# A nanobody against a histidine phosphatase family protein

The binder covers a patch of helices and loops on its target, a histidine phosphatase family protein from a Betaproteobacteria bacterium. The patch is rich in leucine, with a few charged residues.

Target: MKVLSLLRHATALKDPRFKDFDRPLEPSGERDALRLGMLLRDAQTGFDRILCSPAVRTARTANLLLQSMGLPQVTIEFEKALYASSVDRLLRIIAKADDSVDRLLIVGHNPELSELAILLSPAADELSPCTLVNLCWQSTGWLGLELTPPTEFSALQPPY

Starting nanobody: QVKLEESGGGSVQTGGSLRLTCAASGRTRAIFVMGWFRQAPGKEREFVSGIYRNNEIIGYADSVKGRFTISRDNAKNTVDLQMNSLKPEDTAIYYCAARTLYALNGKVVLENYWGQGTQVTVSS

Structure prediction before any mutation:
Amino acid sequence: MKVLSLLRHATALKDPRFKDFDRPLEPSGERDALRLGMLLRDAQTGFDRILCSPAVRTARTANLLLQSMGLPQVTIEFEKALYASSVDRLLRIIAKADDSVDRLLIVGHNPELSELAILLSPAADELSPCTLVNLCWQSTGWLGLELTPPTEFSALQPPY
Amino acid sequence: QVKLEESGGGSVQTGGSLRLTCAASGRTRAIFVMGWFRQAPGKEREFVSGIYRNNEIIGYADSVKGRFTISRDNAKNTVDLQMNSLKPEDTAIYYCAARTLYALNGKVVLENYWGQGTQVTVSS
Repeated sequence: MKVLSLLRHATALKDPRFKDFDRPLEPSGERDALRLGMLLRDAQTGFDRILCSPAVRTARTANLLLQSMGLPQVTIEFEKALYASSVDRLLRIIAKADDSVDRLLIVGHNPELSELAILLSPAADELSPCTLVNLCWQSTGWLGLELTPPTEFSALQPPY
Repeated sequence: QVKLEESGGGSVQTGGSLRLTCAASGRTRAIFVMGWFRQAPGKEREFVSGIYRNNEIIGYADSVKGRFTISRDNAKNTVDLQMNSLKPEDTAIYYCAARTLYALNGKVVLENYWGQGTQVTVSS
């Protein structure tokens, strides 16, 4: 069984004083990332591998998520290709995951995360900030997932 | 609707070759990706290879790399799997799969289609 988790970064400042790469989270975005991590902790959710865009907003979202999940030991791997990415690039990244990885988290950006989720599952919709989509397949590997619908789909948002 | 029909299965000795063909009919313009899966007795269905409409290859399962080649002919709406250097562990039912992507009333529609399967048997 393979579980792909797609996380859109939490709400970031729209302040022209920052270059896009450097835009920080809003205070509400930081709270949302922590709340989402608490939800995942309560559900005993974990990840075998975490790939994250190196942008400030995605890195901060991932760090806060892991902090509230109580999983400081899980390494975040920063992948430049996740910044200003595309559906095709995302599929290529997923396909390269080692078959021993069962639960893969990708922390990234719209529109490409939403476009990917919609391509993979008819149940998917556009991801709002700090939304976690989980897609499950009965598969032994990460190659060719786009050829079959996932067996399970869920979308989780930070609780209020 | 899309219909998929596999052909080219059969029996061969170890080291032999077979060529599988999947012919698509119906609304074939909506197909964005096609590929092959296989299922050995008592095992889960596994991905073999896939190919996009633009002829970009998804890849090959590690167990078949260097021995199998996928190709497509968009004019004939066919996808072929050339299987060389066959081994007994390649014995399985081979299924063609396709995903369609199209717009209907402003919404994206995704559909999944399978062929009936074709048996490949590789003897020692």

All structures and binding effects here are computed predictions, not measurements. Numbering runs sequentially along each chain rather than following an antibody scheme. Every substitution is in the binder, and each mutant is built on and compared with the baseline, the best design so far.

## 1. Arg99His

Problem: Arg99, in CDR3, hydrogen-bonds to the backbone of target Glu146 and Thr148 and lies against Leu147, Thr148 and Pro149. Could Arg99His cost the binder some grip?

Solution: Yes, the predicted grip loosens sharply, and no reliable pose emerges. Histidine probably cannot match arginine's reach and multiple hydrogen-bond donors.

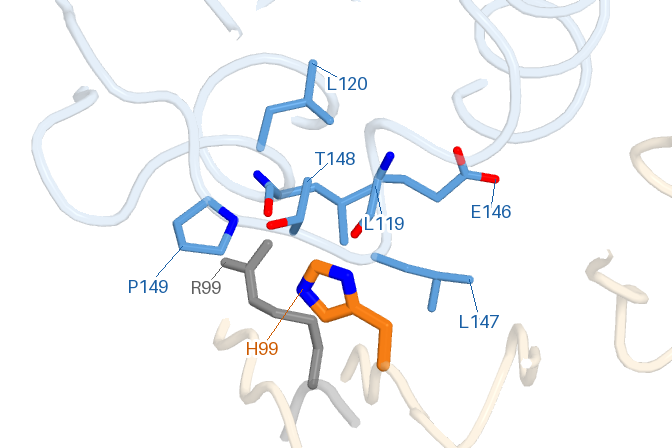
Arg99His near target Glu146 to Pro149, with the old side chain gray, the new one orange and target residues blue. In every panel, a dashed line is a polar contact in that particular model; only those that persist from model to model count as bonds in the text.

## 2. Tyr52Leu, Arg99His, Val108Pro

Problem: Tyr52 (CDR2) hydrogen-bonds to target Glu146, Arg99 binds the target backbone, and Val108 (CDR3) touches target Ile118. Could Tyr52Leu, Arg99His and Val108Pro give a tighter hold?

Solution: No, the modelled hold is far looser and the pose uncertain. Arg99His does this alone, so we learn little about the other two.

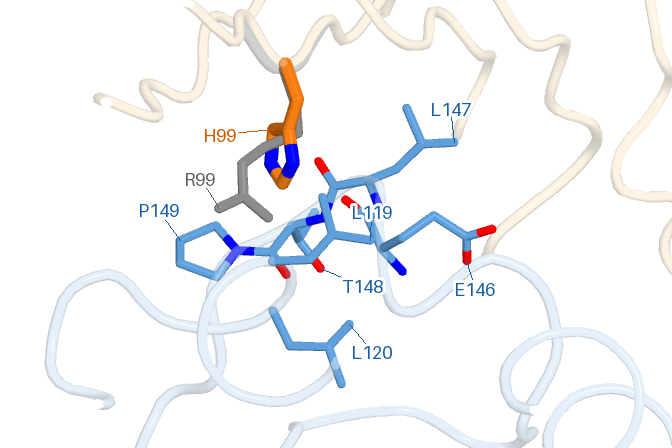
Arg99His, overlaid on the earlier pose, near target Glu146 to Pro149.

## 3. Tyr52Asp

Problem: Tyr52 rests against target Glu146 as well as hydrogen-bonding to it. Does Tyr52Asp reduce binding?

Solution: Yes, predicted binding falls steeply, leaving no dependable pose. Aspartate removes the ring and hydroxyl and puts a negative charge near a glutamate, which likely repels it.

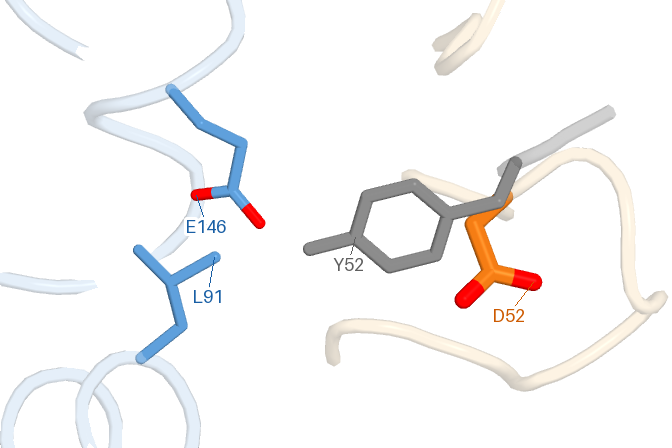
Tyr52Asp beside target Leu91 and Glu146.

## 4. Phe32Val, Tyr52Asn, Arg99Phe

Problem: Phe32 (CDR1) leans on target Leu119, while Tyr52 and Arg99 both bond to target Glu146. Is binding better or worse with Phe32Val, Tyr52Asn and Arg99Phe?

Solution: Much worse, by prediction, with no settled pose. Phenylalanine cannot make arginine's hydrogen bonds and the other two side chains shrink, so any could be responsible.

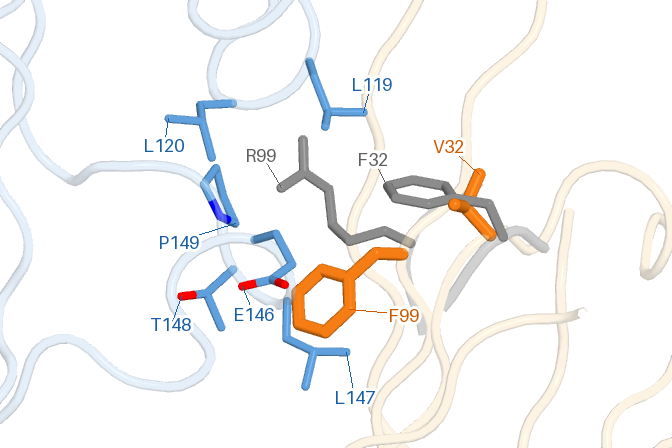
Arg99Phe and Phe32Val, overlaid on the earlier pose, near target Leu119 and Glu146 to Pro149.

## 5. Asn112Ala

Problem: Asn112 (CDR3) sits against target Pro149. Could Asn112Ala weaken the grip?

Solution: No, the computed grip stays about the same. Alanine still touches Pro149, suggesting that this contact needs no amide. The baseline keeps Asn112.

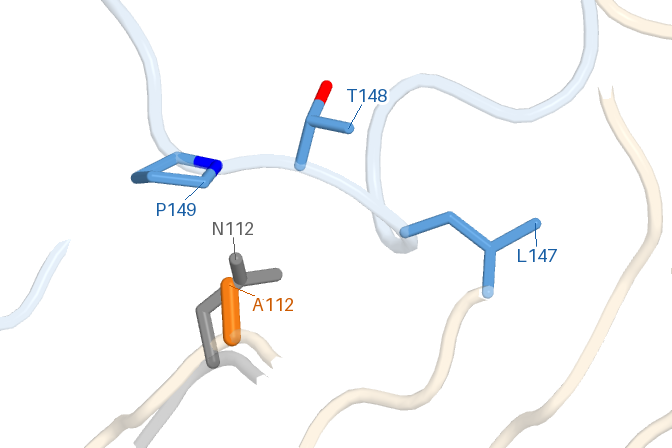
Asn112Ala beside target Leu147, Thr148 and Pro149.

## 6. Phe32Trp, Val108Pro

Problem: Phe32 contacts target Leu119, and Val108 contacts target Ile118. Could Phe32Trp and Val108Pro tighten the hold?

Solution: Yes, the predicted hold is tighter, and both enter the baseline. Trp32 keeps Leu119 and also reaches target Glu146, while Pro108 stays on Ile118. The larger ring plausibly covers more surface, though neither substitution is tested alone.

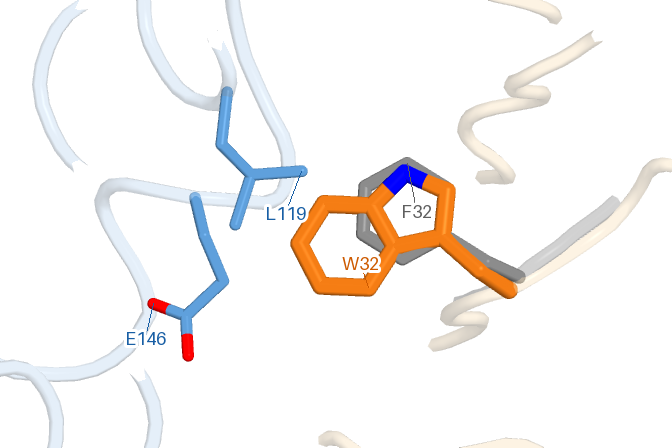
Phe32Trp beside target Leu119 and Glu146.

## 7. Gly50Arg, Arg99Lys

Problem: Gly50 (CDR2) grazes target Leu147, and Arg99 bonds to the backbone of target Glu146. Do Gly50Arg and Arg99Lys reduce binding?

Solution: Yes, modelled binding drops greatly, without a trustworthy pose. Lysine keeps the charge but lacks arginine's flat array of donors. Alternatively, Arg50 may crowd Leu147.

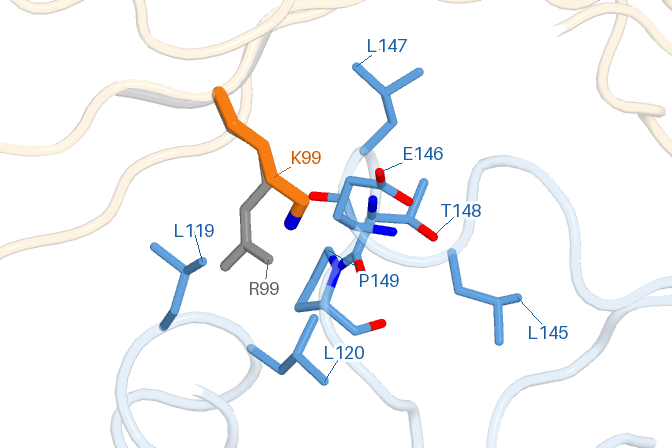
Arg99Lys, overlaid on the earlier pose, near target Leu145 to Pro149.

## 8. Met34Thr, Leu104Asp, Pro108Thr

Problem: Met34 (CDR1) brushes target Leu147, Leu104 (CDR3) has no lasting target contact, and Pro108 touches target Ile118. Suppose we are deciding whether to order the mutant with Met34Thr, Leu104Asp and Pro108Thr. How does it compare with the baseline?

Solution: Predicted binding improves, and all three join the baseline. Each new residue meets the target much as the old one does, so contacts do not explain the gain.

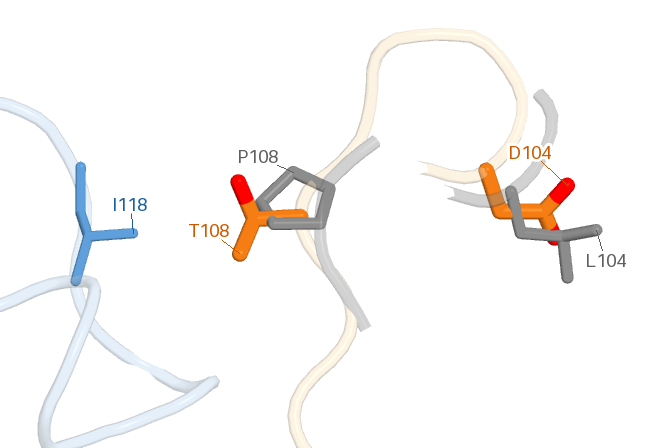
Pro108Thr and Leu104Asp, shown with target Ile118.

## 9. Gly35Ser, Tyr52Gly, Thr108Tyr

Problem: Gly35 (CDR1) just reaches target Leu147, Tyr52 bonds to target Glu146, and Thr108 meets target Ile118. Could Gly35Ser, Tyr52Gly and Thr108Tyr cost some grip?

Solution: Yes, the computed grip loosens, and the pose shifts. Tyr108 stays on Ile118, Ser35 skims Glu146 and Leu147, and Gly52 only grazes target Asp88. The backbone of binder Arg53 and Asn54 now bonds to Asp88, but binder Val33 and Phe47 leave Leu147. The new contacts apparently cannot compensate for the losses.

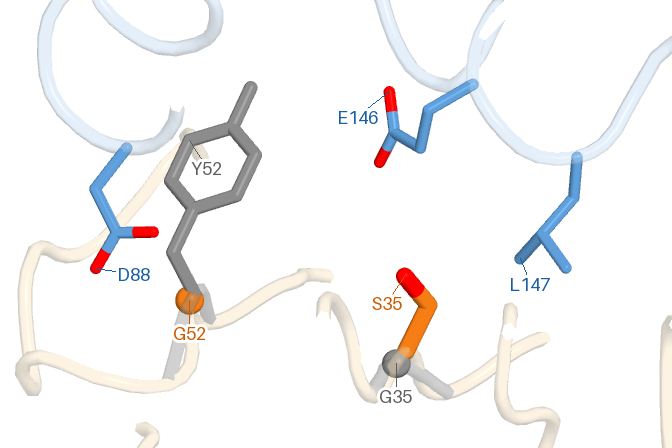
Tyr52Gly and Gly35Ser near target Asp88, Glu146 and Leu147, with the old binder overlaid on the new pose.

## 10. Leu110Tyr, Asn112Ile

Problem: Leu110 (CDR3) lies against target Leu119, Ser121 and Pro122, and Asn112 against target Pro149. Could Leu110Tyr and Asn112Ile strengthen the hold?

Solution: No, the predicted hold is looser. Tyr110 retains only Leu119, and Ile112 makes glancing contacts. Arg99 gains a backbone bond to Leu119 but stops packing against target Leu147 and Thr148, and binder Phe47 also loses Leu147. Added bulk may unseat CDR3.

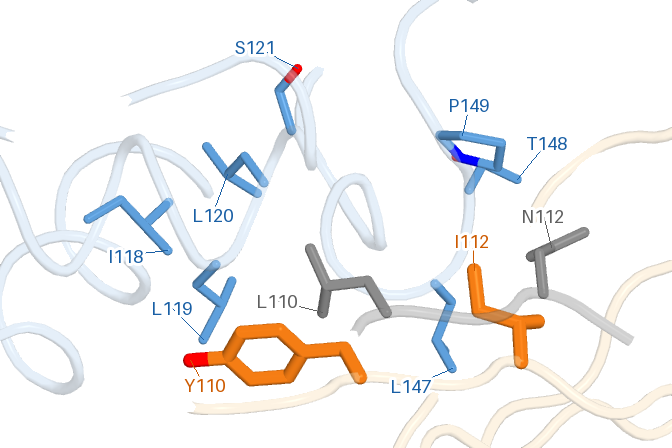
Leu110Tyr and Asn112Ile near target Ile118 to Ser121 and Leu147 to Pro149.

## 11. Arg99Trp, Leu110Phe

Problem: Arg99 now bonds to the backbone of target Leu120 and touches Leu147 and Thr148, while Leu110 covers target Leu119, Ser121 and Pro122. Do Arg99Trp and Leu110Phe reduce binding?

Solution: Yes, a large loss is predicted, and no convincing pose appears. Two rigid rings may fit poorly here, and tryptophan offers just one side-chain donor.

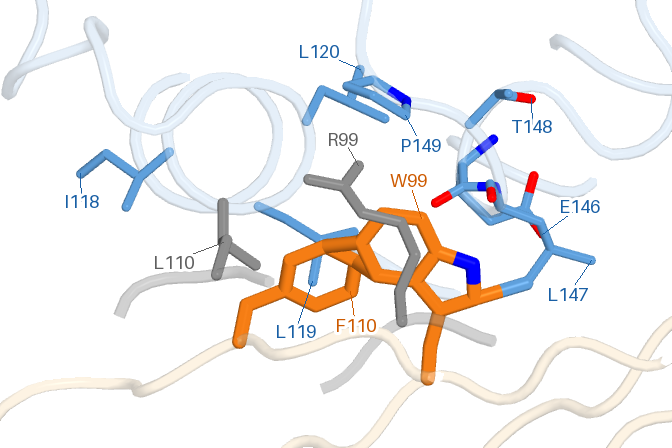
Arg99Trp and Leu110Phe near target Ile118 to Leu120 and Glu146 to Pro149.

## 12. Thr34Leu, Ile58Thr

Problem: Thr34 lightly touches target Leu147, and Ile58 (CDR2) nestles against target Leu143, Glu146 and Leu147. Is binding better or worse with Thr34Leu and Ile58Thr?

Solution: Far worse in the model, with the pose unresolved. A smaller, polar threonine probably covers the two leucines poorly, though Leu34 may contribute.

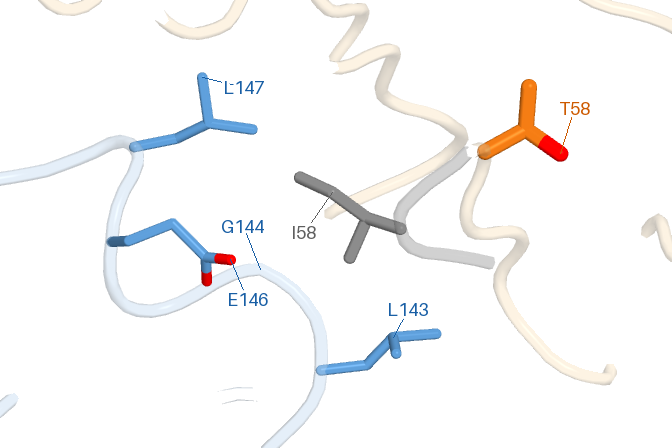
Ile58Thr, overlaid on the earlier pose, near target Leu143, Glu146 and Leu147.

## 13. Leu110Asn

Problem: Leu110 makes nonpolar contacts with target Leu119, Ser121 and Pro122. Could Leu110Asn loosen the grip?

Solution: No, the predicted grip tightens, and Asn110 enters the baseline. It hydrogen-bonds to the backbone of target Ile118 and Leu119 while still touching Pro122, and binder Asn112 gains a bond to the backbone of target Leu147. An amide likely satisfies exposed backbone groups at the helix end, which leucine and aromatic rings can merely cover.

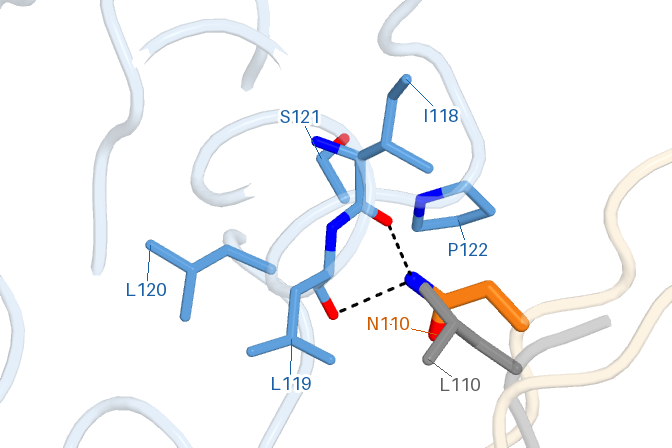
Leu110Asn beside target Ile118 to Pro122.

## 14. Val33Phe, Ile58Tyr

Problem: Val33 (CDR1) and Ile58 both press on target Leu147, with Ile58 also touching Leu143 and Glu146. Could Val33Phe and Ile58Tyr give a firmer hold?

Solution: No, the computed hold is much weaker, and the binder finds no clear pose. Either ring could overfill the space around Leu147.

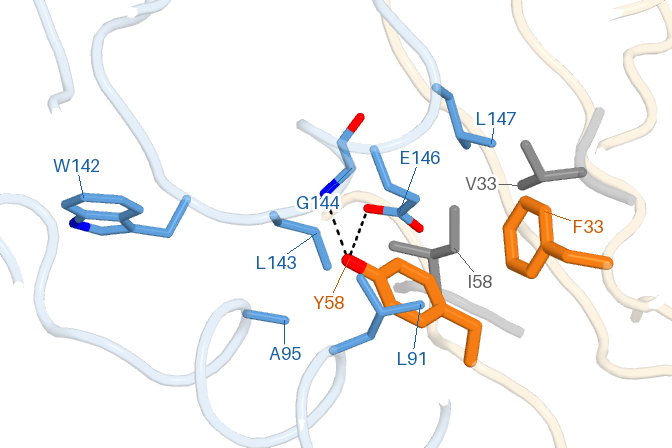
Ile58Tyr and Val33Phe near target Leu91, Leu143, Glu146 and Leu147.

## 15. Tyr52Phe, Asn54Ser, Ile58Phe

Problem: Tyr52 touches target Leu91 and bonds to Glu146, Asn54 (CDR2) skims target Asp88, and Ile58 meets target Leu143, Glu146 and Leu147. Do Tyr52Phe, Asn54Ser and Ile58Phe reduce binding?

Solution: Yes, predicted binding drops heavily. Phe52 keeps Leu91 but loses Glu146, Ser54 makes no steady contact, and Phe58 loses Leu143. The missing tyrosine hydroxyl is a plausible cause, but it is not isolated.

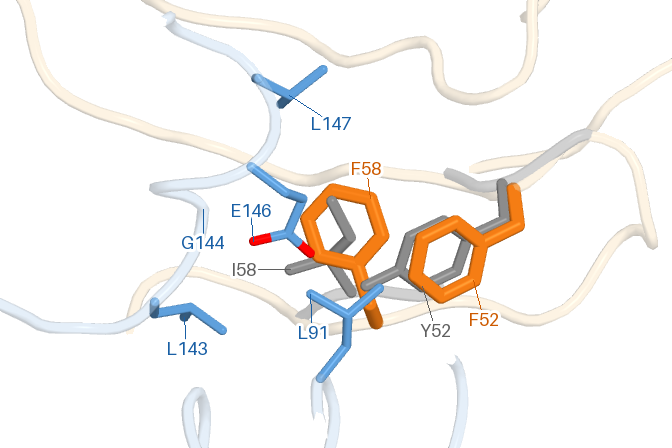
Ile58Phe and Tyr52Phe near target Leu91, Leu143, Glu146 and Leu147.

## 16. Gly59Asp, Arg99Ser

Problem: Gly59 (CDR2) brushes target Leu143, and Arg99 now bonds to the backbone of target Leu119, Leu120, Glu146 and Thr148. Before ordering the mutant with Gly59Asp and Arg99Ser, what should we expect of it relative to the baseline?

Solution: Modelled binding is much worse, and the binder docks differently. Ser99 touches target Pro159 and bonds to the backbone of Tyr160, while Asp59 finds no stable partner. Serine is presumably too short to bridge the two backbone stretches.

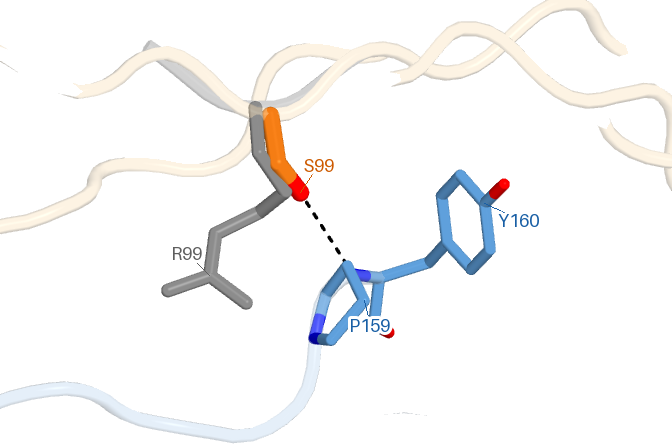
Arg99Ser near target Pro159 and Tyr160, with the old binder overlaid on the new pose.

## 17. Tyr52Phe, Asn54Gly, Ile58Lys

Problem: Tyr52 contacts target Leu91 and Glu146, Asn54 grazes target Asp88, and Ile58 lies against target Leu143, Glu146 and Leu147. Could Tyr52Phe, Asn54Gly and Ile58Lys cost some grip?

Solution: Yes, the predicted grip is far looser, with no reliable pose. Losing the hydroxyl and placing a charge against leucines could both hurt.

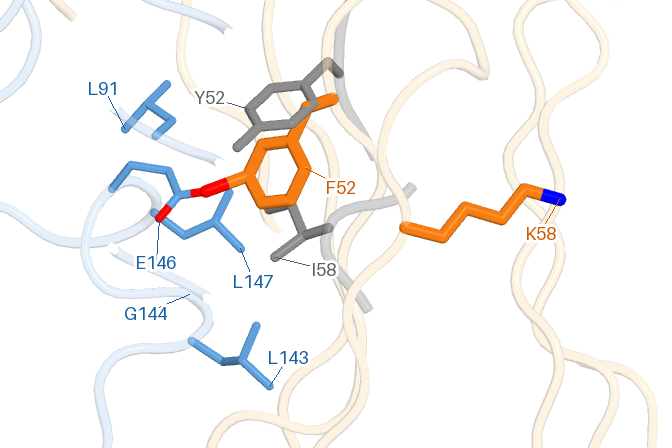
Tyr52Phe and Ile58Lys near target Leu91, Leu143, Glu146 and Leu147.

## What the target wants

The best design is mutant 13, carrying Phe32Trp, Met34Thr, Leu104Asp, Val108Thr and Leu110Asn. It is predicted to bind far better than the start, with a confidently modelled interface.

Final nanobody: QVKLEESGGGSVQTGGSLRLTCAASGRTRAIWVTGWFRQAPGKEREFVSGIYRNNEIIGYADSVKGRFTISRDNAKNTVDLQMNSLKPEDTAIYYCAARTLYADNGKTVNENYWGQGTQVTVSS

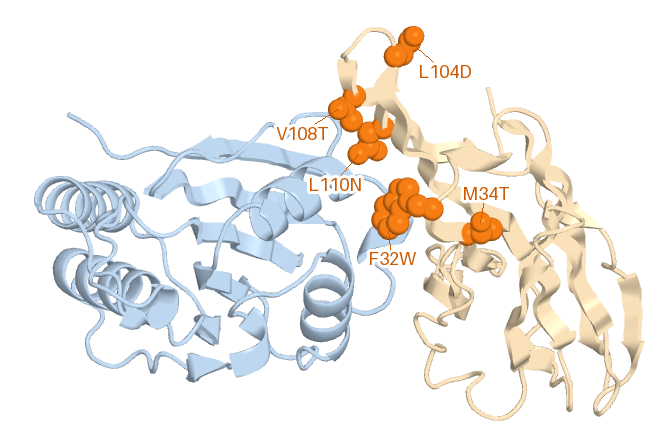
The final complex, with the target pale blue, the binder pale orange and side chains that differ from the start as orange spheres.

The predictions favor hydrogen-bond donors facing the target's exposed backbone. Arg99 bridges the stretches around target Leu119 and Glu146, and every mutant replacing it fares far worse. Position 110 favors a compact amide, bonding to target Ile118 and Leu119.

They also favor close nonpolar packing around target Leu147, supplied by Val33, Ile58 and framework residues Phe37 and Phe47. Tyr52 offers a ring to target Leu91 and a hydroxyl to Glu146, and a large aromatic at 32 appears to suit Leu119. Binder Glu56 forms a salt bridge with target Arg92, though no mutant tests it. Position 108 accepts valine, proline or threonine, and 112 tolerates alanine in the starting design.

The predictions argue against replacing Arg99 or Tyr52, especially with a negative charge at 52. On weaker evidence, drawn from combined substitutions, they also disfavor rings at 33, 58 and 110, and polar or charged side chains at 58.